Mutating a nanobody against a glycosyltransferase 2-like domain-containing protein

Our target was a glycosyltransferase 2-like domain-containing protein, with this sequence: MPAHHVLICLPTYGEEVHVNFAFSLLDLTHAFTKADVTYELLHVASSQIVRARNFFANYFLNNPKFTHLLFLDTDMKFPPESVIKLLAADKPITGVAYPFRRFNLDRTIASDDTGLSMRDWLEKHADYTFAPIVNADGDIDFRNGFAEARHIGTGVFLAQREAFEVTQPFTECYSPPKQYESMIPSGKFYGFFETIEEDGVYLGEDVSFCLRARQAGLSIWALIDQTVVHYGASEVSGKYLRAMQLSGKVSS

The starting nanobody, numbered sequentially along its chain like the target, was: EVQLAESGGGLVEPGGSLRLSCAASGRISNINSMGWGRQAPGKQRELVATIYINGVTHYVDSVKGRFTISRDNAKNTVYLQMNSLKPEDTAVYYCNARNMVSRRGVTESWGQGTQVTVSS

Predicted starting complex, target first:
């Protein structure tokens, strides 16, 4: 394999990571060493995710030693083999499909769901962070676990240098934010993750990048056969009387 | 508007070569990329080769190593050199140009197409 040098980009809100993310990252660095993949870690604590992702992309461009940029969200547990598979796919833009950490709990249980365990039901009905390209029958075509997508999330996201070089002509160019000037010596700060307005609707930064890349002529591929745990807070609320009513208990 | 005129299609035996040309005219000052798409019968049109204003080129896997895109800036013309042609390359080939519209994405222009047929 040609030499791979990966910039691992960790955006954080509160300078915190989930403990199982830390284990996943350790396992990934071990897997990289075994595969003769070199890497460097770069962390930014920022409440402005668009600015952080643009900084990472522009830092990457200013450091030609890196062959790949890897985004990892710090609230996940992921298999290190998933990232090795993304590298091996040798495509400009790939990522792992993973569930959002919220469910629509008002959803009615359908008749074809009544035999499912709660775990299987949640997996079936989660919203996932990818928008597949479907065939004429409305089905997803996939090969070796990969499906073509209109966009993917950035929780486990790998881009080759080519992805940014091809996309760059379709970005606005700014001066770097003052705090990053020394790390962006070109003096040019391209808006790779800047939001695009589509029919009056602002798209998310991940969707905007993917749309821009596809319009530049690149295809996007999601690995859809991997388990990723997406950690988040949840609520459990209840009124005991209501619980008794739902269970058929009327008084006691 | 950008106007695109293709030429150079034809019939060729497997293993042969063709060179497609596309001349751009009209509002050419804002073109961010030019390229070639193809559409085989019963299939969707796909871009196969692109050259960007920054000099980068991109190819789909099925044509890498066989097709070469180039640009003559003096003539506002792009060329597609197609070598080692296969029957699977049979399609109508369309010239493509793309312009960025700030914060609104990309607009596309397509030519009328030129037929390439690789006899089986």
């Amino acid at each position: 394999m040609p030499a791979h040098h990966v910039l691992i980009c960790l955006p954080t809100y509160g300078e915190e990571v989930h403990v199982n993310f830390a284990f996943s990252l350790l396992d990934l660095t071990h897997a990289f060493t075994k595969a003769d993949v070199t890497y460097e870690l770069l962390h930014v604590a920022s409440s402005q995710i668009v600015r952080a992702r643009n900084f990472f992309a522009n830092y990457f461009l200013n450091n030609p030693k890196f062959t790949h940029l890897l985004f990892l969200d710090t609230d996940m547990k992921f298999p290190p083999e998933s990232v090795i598979k993304l590298l091996a796919a040798d495509k400009p833009i790939t990522g792992v499909a993973y569930p959002f950490r919220r469910f629509n709990l008002d959803r009615t249980i359908a008749s074809d769901d009544t035999g499912l365990s709660m775990r299987d039901w949640l997996e079936k009905h989660a919203d996932y962070t990818f928008a597949p390209i479907v065939n004429a029958d409305g089905d997803i075509d996939f090969r070796n676990g990969f499906a073509e997508a209109r966009h993917i999330g950035t929780g486990v996201f790998l881009a080759q240098r080519e992805a940014f070089e091809v996309t760059q002509p379709f970005t606005e160019c700014y001066s770097p934010p003052k705090q990053y000037e020394s790390m962006i010596p070109s003096g040019k700060f391209y808006g790779f993750f800047e939001t695009i307005e589509e029919d009056g609707v602002y798209l998310g930064e991940d969707v905007s990048f993917c749309l821009r890349a596809r319009q530049a002529g690149l295809s996007i591929w999601a690995l859809i056969d991997q388990t990723v745990v997406h950690y988040g807070a949840s609520e459990v609320s209840g009124k005991y009387l209501r619980a008794m009513q739902l269970s058929g208990k009327v008084s006691s | 508007e950008v106007q695109l005129a293709e030429s150079g299609g034809g019939l060729v035996e497997p293993g042969g070569s063709l060179r497609l040309s596309c001349a751009a005219s009209g509002r050419i000052s804002n073109i961010n990329s030019m390229g070639w798409g193809r559409q085989a019968p019963g299939k969707q049109r796909e871009l196969v080769a692109t050259i960007y204003i920054n000099g980068v080129t991109h190819y789909v896997d099925s044509v890498k190593g066989r097709f070469t895109i180039s640009r003559d800036n003096a003539k506002n013309t792009v060329y597609l050199q197609m070598n080692s042609l296969k029957p699977e390359d049979t399609a109508v080939y369309y010239c493509n140009a793309r312009n960025m519209v700030s914060r609104r994405g990309v607009t596309e222009s397509w030519g009328q197409g030129t037929q390439v047929t690789v006899s089986s």

Every structure and outcome I describe was a computed prediction, with no laboratory measurement behind it.

Let's begin with N32→F, in the binder's CDR1. Predicted binding with this mutation worsened sharply. The asparagine had hydrogen-bonded to the backbone of the target's P169 and rested against its loop neighbor, F170. With phenylalanine there, the binder could not be placed reliably, so there were no new contacts to inspect. I suspect that a rigid ring was hard to fit beside that loop. The starting design remained our baseline.

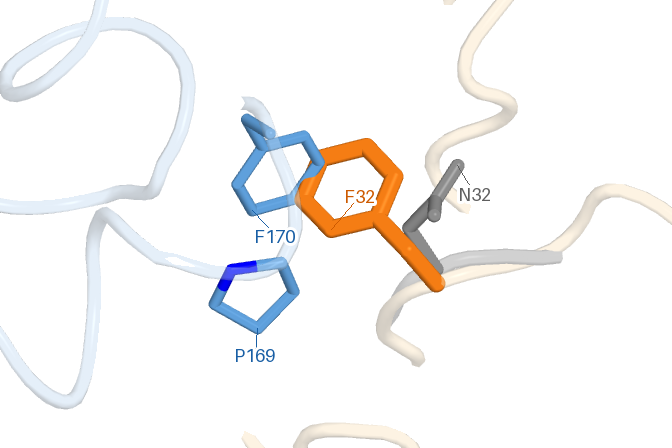
N32→F beside the target's P169 and F170, with the variant laid onto the earlier pose, the old side chain gray, the new one orange and target residues blue. Throughout, dashed lines are the polar contacts of just the one model drawn; only those that persist from model to model count as bonds in the text.

Next came I53→T/H58→R/R104→L. Its effect on predicted binding, judged against the baseline, was a large improvement. In CDR2, R58 replaced the histidine's hydrogen bond to the target's E162 with a salt bridge and still lay against L218, while T53 only grazed P169, which the isoleucine had pressed against.

In CDR3, the old arginine had hardly reached the target's I196 and E197. L104 settled against I196, E198, V201 and L203, a largely hydrophobic strand surface that suits leucine, and its backbone hydrogen-bonded to Q215. Nearby, the binder's S102 and the backbone of its R103 moved their hydrogen bonds to the target's E198. Both the salt bridge and the leucine packing were plausible contributors, but this variant could not separate them. All three mutations entered the baseline.

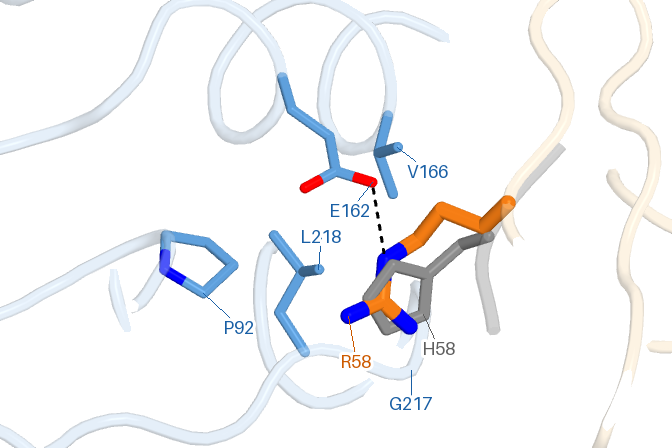
H58→R with the target's E162, V166 and L218.

When we put L104→S into the binder, predicted affinity fell. Serine touched the target's E197 but lost the leucine's contacts with I196, E198, V201, L203 and Q215. The binder's S102 also lost its hydrogen bond to E198, and its R103 came away from I196. This single mutation suggested that a small polar side chain could not cover the hydrophobic patch, and that leucine helped position its CDR3 neighbors. We kept L104.

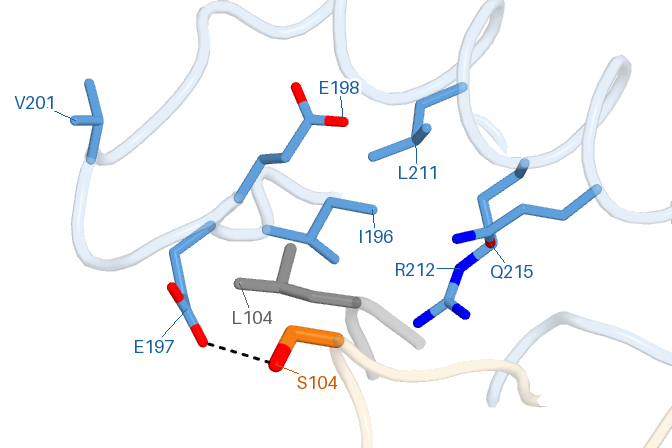
L104→S with the target's I196, E197, E198 and V201.

Then we had S33→R/R98→L/M100→F, which I'd call a heavy loser for predicted binding. In CDR3, L98 lay against the target's F170, where the arginine had only skimmed Q215, A216 and G217. F100 kept the methionine's contact with F170 and added R212. In CDR1, a faint contact from position 33 shifted from F170 to A216 and G217. The binder's R58 left the target's L218 and hydrogen-bonded to the backbone of G217. These contacts did not explain so large a drop, and the baseline stood.

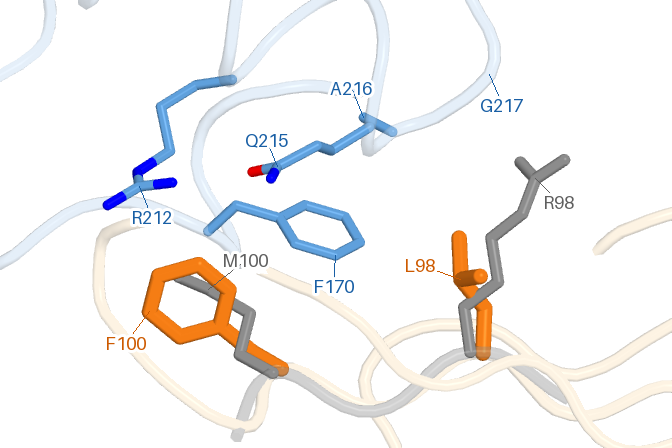
M100→F and R98→L with the target's F170, R212, Q215 and A216.

For R98→L/R103→H/L104→V, all in CDR3, the prediction was much weaker binding. L98 again lay against the target's F170. R103 had formed a salt bridge with the target's E194 and contacted I196 and E198, albeit close to the like charge of R212. The shorter, mostly neutral H103 rested against E172 instead. V104 gave up the leucine's patch and only brushed E197 and Q215. My reading was that CDR3 had lost its hold on the strands, though no one mutation could be blamed. We carried none forward.

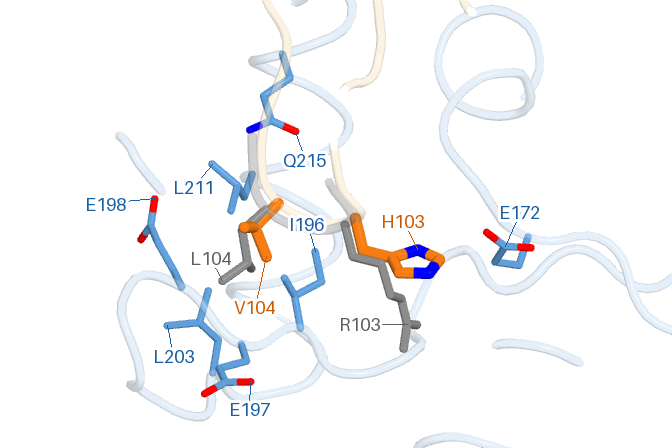
L104→V and R103→H with the target's E172, I196, E198 and L203.

The S33→W/Y52→S/R58→G variant lost a great deal of predicted affinity, and it had no dependable bound arrangement. In the baseline, the binder's Y52 had sat against the target's V166, F170 and A216 and hydrogen-bonded to the A216 backbone. Serine could hardly span that surface, and glycine could not replace the salt bridge from R58 to the target's E162. Tryptophan also added bulk where S33 had just skirted F170. Any of these could have mattered, and we stayed with the baseline.

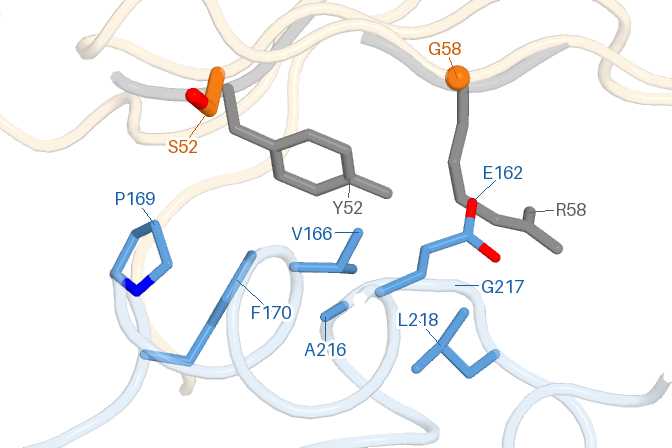
Y52→S and R58→G with the target's E162, V166, F170 and A216, the variant laid onto the earlier pose.

Predicted binding with V56→G/L104→R worsened greatly, again without a trustworthy placement. The binder's V56, in CDR2, had leaned on the target's helical E165, and glycine had no side chain to offer. Arginine brought a charge to the position that had covered I196, V201 and L203. Remember, though, that the starting design had docked with R104, so arginine alone was an incomplete explanation. Neither mutation was kept.

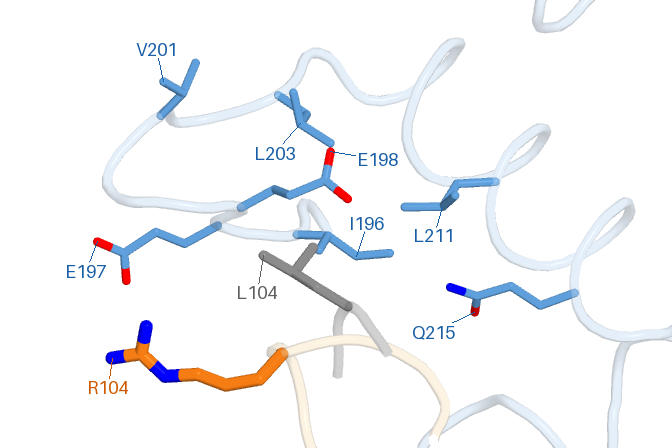
L104→R with the target's I196, E198, V201 and L203.

The effect of R58→Y/M100→Q on modelled binding, relative to the baseline, was a reduction. Y58 still touched the target's E162 and L218 but, being uncharged, made no salt bridge. Q100 stayed against the target's F170, though it was more polar than methionine. Elsewhere, the binder's N54 lost its hydrogen bond to the target's Q168, and its S102 and R103 lost theirs to E198. The result fitted a useful role for the charge at 58 without isolating it. The baseline was unchanged.

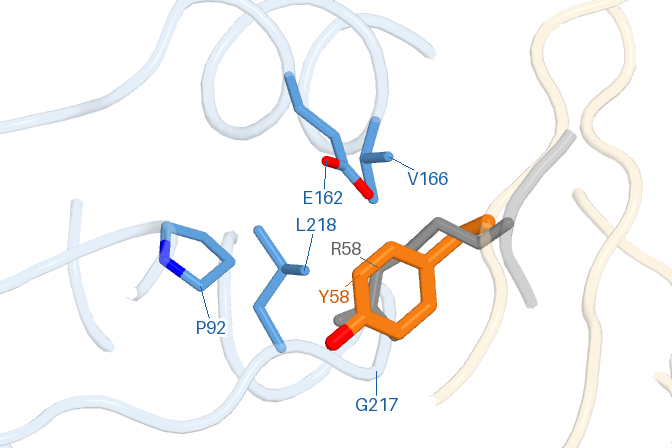
R58→Y with the target's E162, V166 and L218.

When we introduced N32→S/Y52→L/N54→D, predicted affinity fell steeply, and no credible complex emerged. All three original residues had hydrogen-bonded to the target's backbone: N32 at P169, Y52 at A216 and N54 at E165, with N54 also bonding to Q168. Leucine lacked the tyrosine's ring and hydroxyl. Aspartate lacked the asparagine's hydrogen-bond donor and brought a negative charge toward the acidic E165. Those were reasonable suspects, though untested singly, and we set the variant aside.

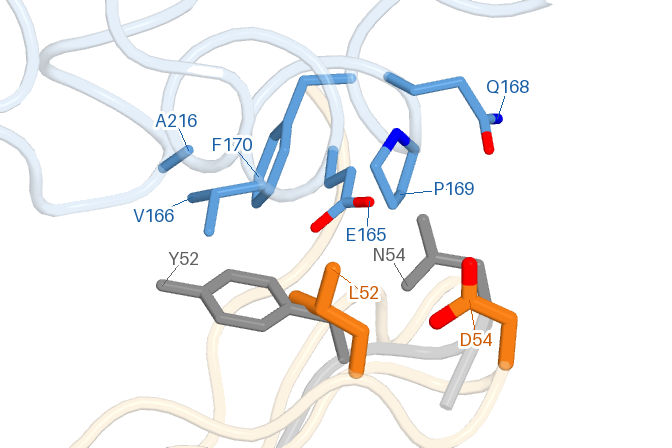
Y52→L and N54→D with the target's E165, Q168, F170 and A216, the variant laid onto the earlier pose.

Now take N32→G, which I'd call a winner for predicted binding. Glycine gave up the hydrogen bond to the target's P169 and scarcely touched that residue or F170. Meanwhile, the binder's R58 gained a hydrogen bond to the backbone of the target's G217, and its R98 came to rest against A216. So the asparagine's bond had been dispensable, and perhaps a more flexible CDR1 let the other loops sit better. G32 joined the baseline.

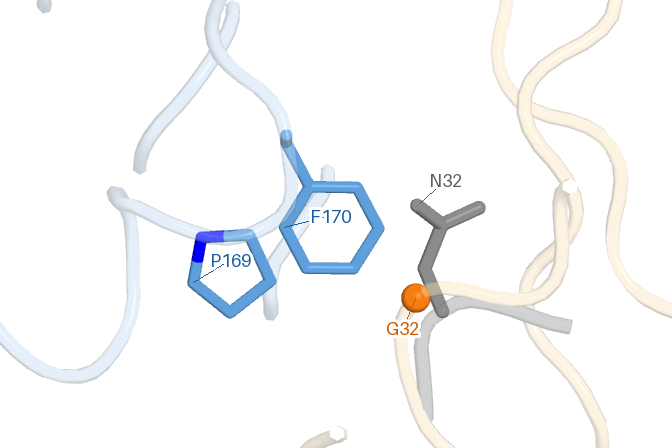
N32→G with the target's P169 and F170.

With Y52→R/R98→L/L104→F, the expectation was far weaker binding. The binder adopted a different pose. R52 left the tyrosine's place on the target's V166, F170 and A216 to form a salt bridge with E198 and a hydrogen bond to the E197 backbone. L98 touched Q215 but lacked the arginine's hydrogen bonds to the backbone of Q215 and A216. F104 found no consistent partner. The new salt bridge apparently could not make up for the lost interface, and we retained the baseline.

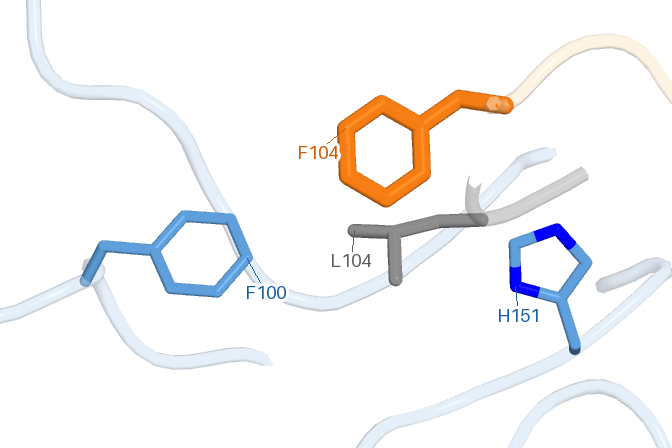
L104→F with the target's F100 and H151, the old binder laid onto the new pose.

The G32→Y/L104→K variant suffered a large loss of predicted affinity, with no reliable placement. Tyrosine put a ring where glycine had lightly touched the target's P169 and F170, recalling the earlier phenylalanine. Lysine replaced the leucine on I196, V201 and L203, a surface probably ill-suited to a charge. Either could have been responsible, and we kept neither.

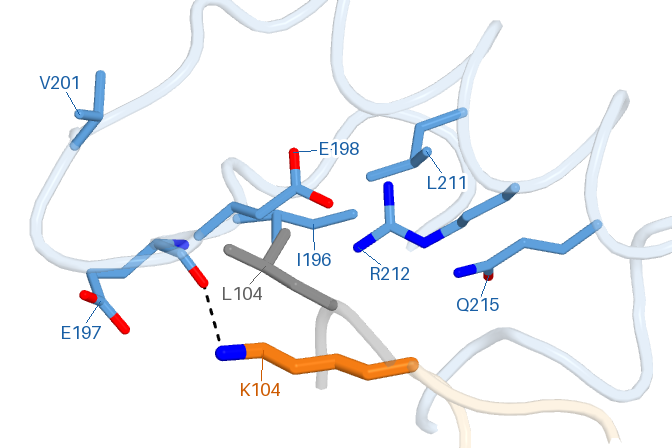
L104→K with the target's I196, E198 and V201.

Predicted binding with S102→K/L104→Y/V106→Y, all in CDR3, worsened substantially. K102 lay against the target's E172, without the serine's hydrogen bond to E198. Y104 made only glancing contact with I196 and E197, and Y106 kept the valine's contact with Q215 but lost F170. The binder's R103 also left I196 and returned to its original backbone pairing with the target's E197. I inferred that the larger side chains had displaced the loop from its patch. The baseline stayed as it was.

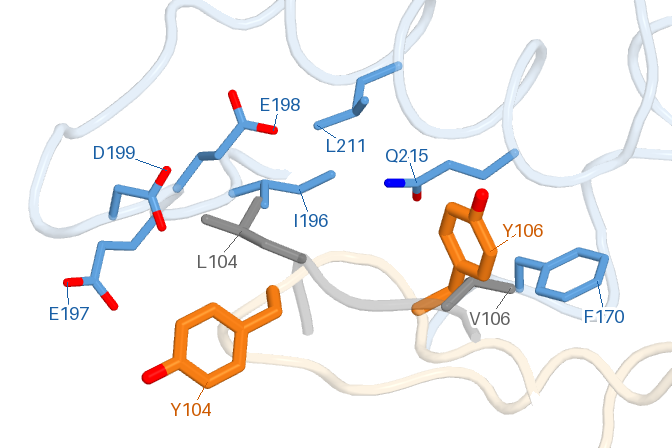
L104→Y and V106→Y with the target's F170, I196, E197 and Q215.

The effect of G32→K/G105→Y on predicted binding, against the baseline, was an improvement. K32 lay against the target's F170, which glycine had only grazed, perhaps because a flexible chain could fit where a ring could not. In CDR3, Y105 kept the glycine's faint contact with the target's Q215 and added an equally faint one with D199. Hydrogen bonds from the binder's R58 to the target's G217, and from its L104 backbone to E198, disappeared. The contacts did not fully explain the gain or assign it to either mutation. Both were carried forward.

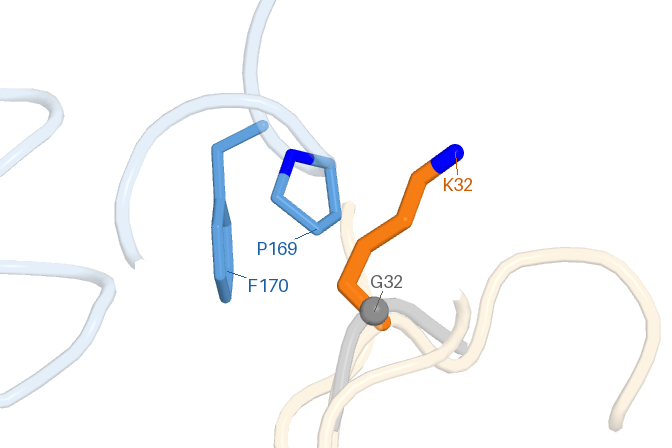
G32→K with the target's P169 and F170.

That made N32→K/I53→T/H58→R/R104→L/G105→Y the best design overall, with a confidently modelled interface and far better predicted binding than the start. Its sequence was: EVQLAESGGGLVEPGGSLRLSCAASGRISNIKSMGWGRQAPGKQRELVATIYTNGVTRYVDSVKGRFTISRDNAKNTVYLQMNSLKPEDTAVYYCNARNMVSRLYVTESWGQGTQVTVSS

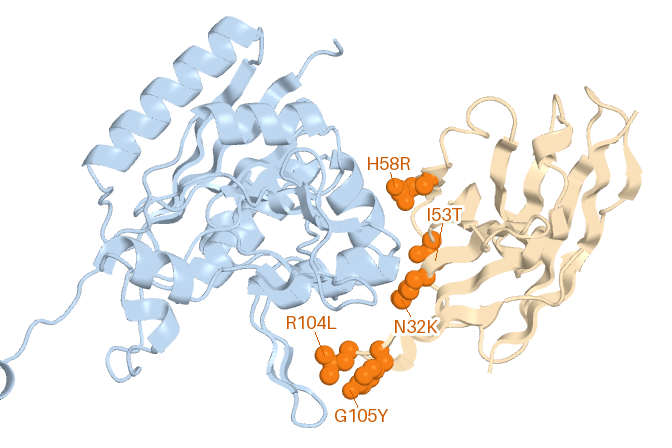
The whole final complex, with the target pale blue, the binder pale orange and the side chains that differ from the start as orange spheres.

So what did this target want? The predictions favored leucine at binder position 104, covering the target's I196, V201 and L203. Every variant that replaced it fared worse, although only serine was tested alone. Beside it, they favored S102 hydrogen-bonding to the target's E198 and R103 pairing with E194.

On the target's helices and adjoining loops, the favored designs had an aromatic Y52 across V166, F170 and A216, a neutral N54 donating hydrogen bonds near E165, and a positive R58 against E162. The binder's R98 bonded to the backbone of Q215 and A216, while its nonpolar M100 and V106 flanked F170. That evidence came from combined mutations, so each individual preference was tentative.

At binder position 32, the predictions favored glycine, or lysine when accompanied by Y105. They argued against an aromatic ring at 32, against shrinking or charging position 104, and against combinations that removed Y52, R58 or R98.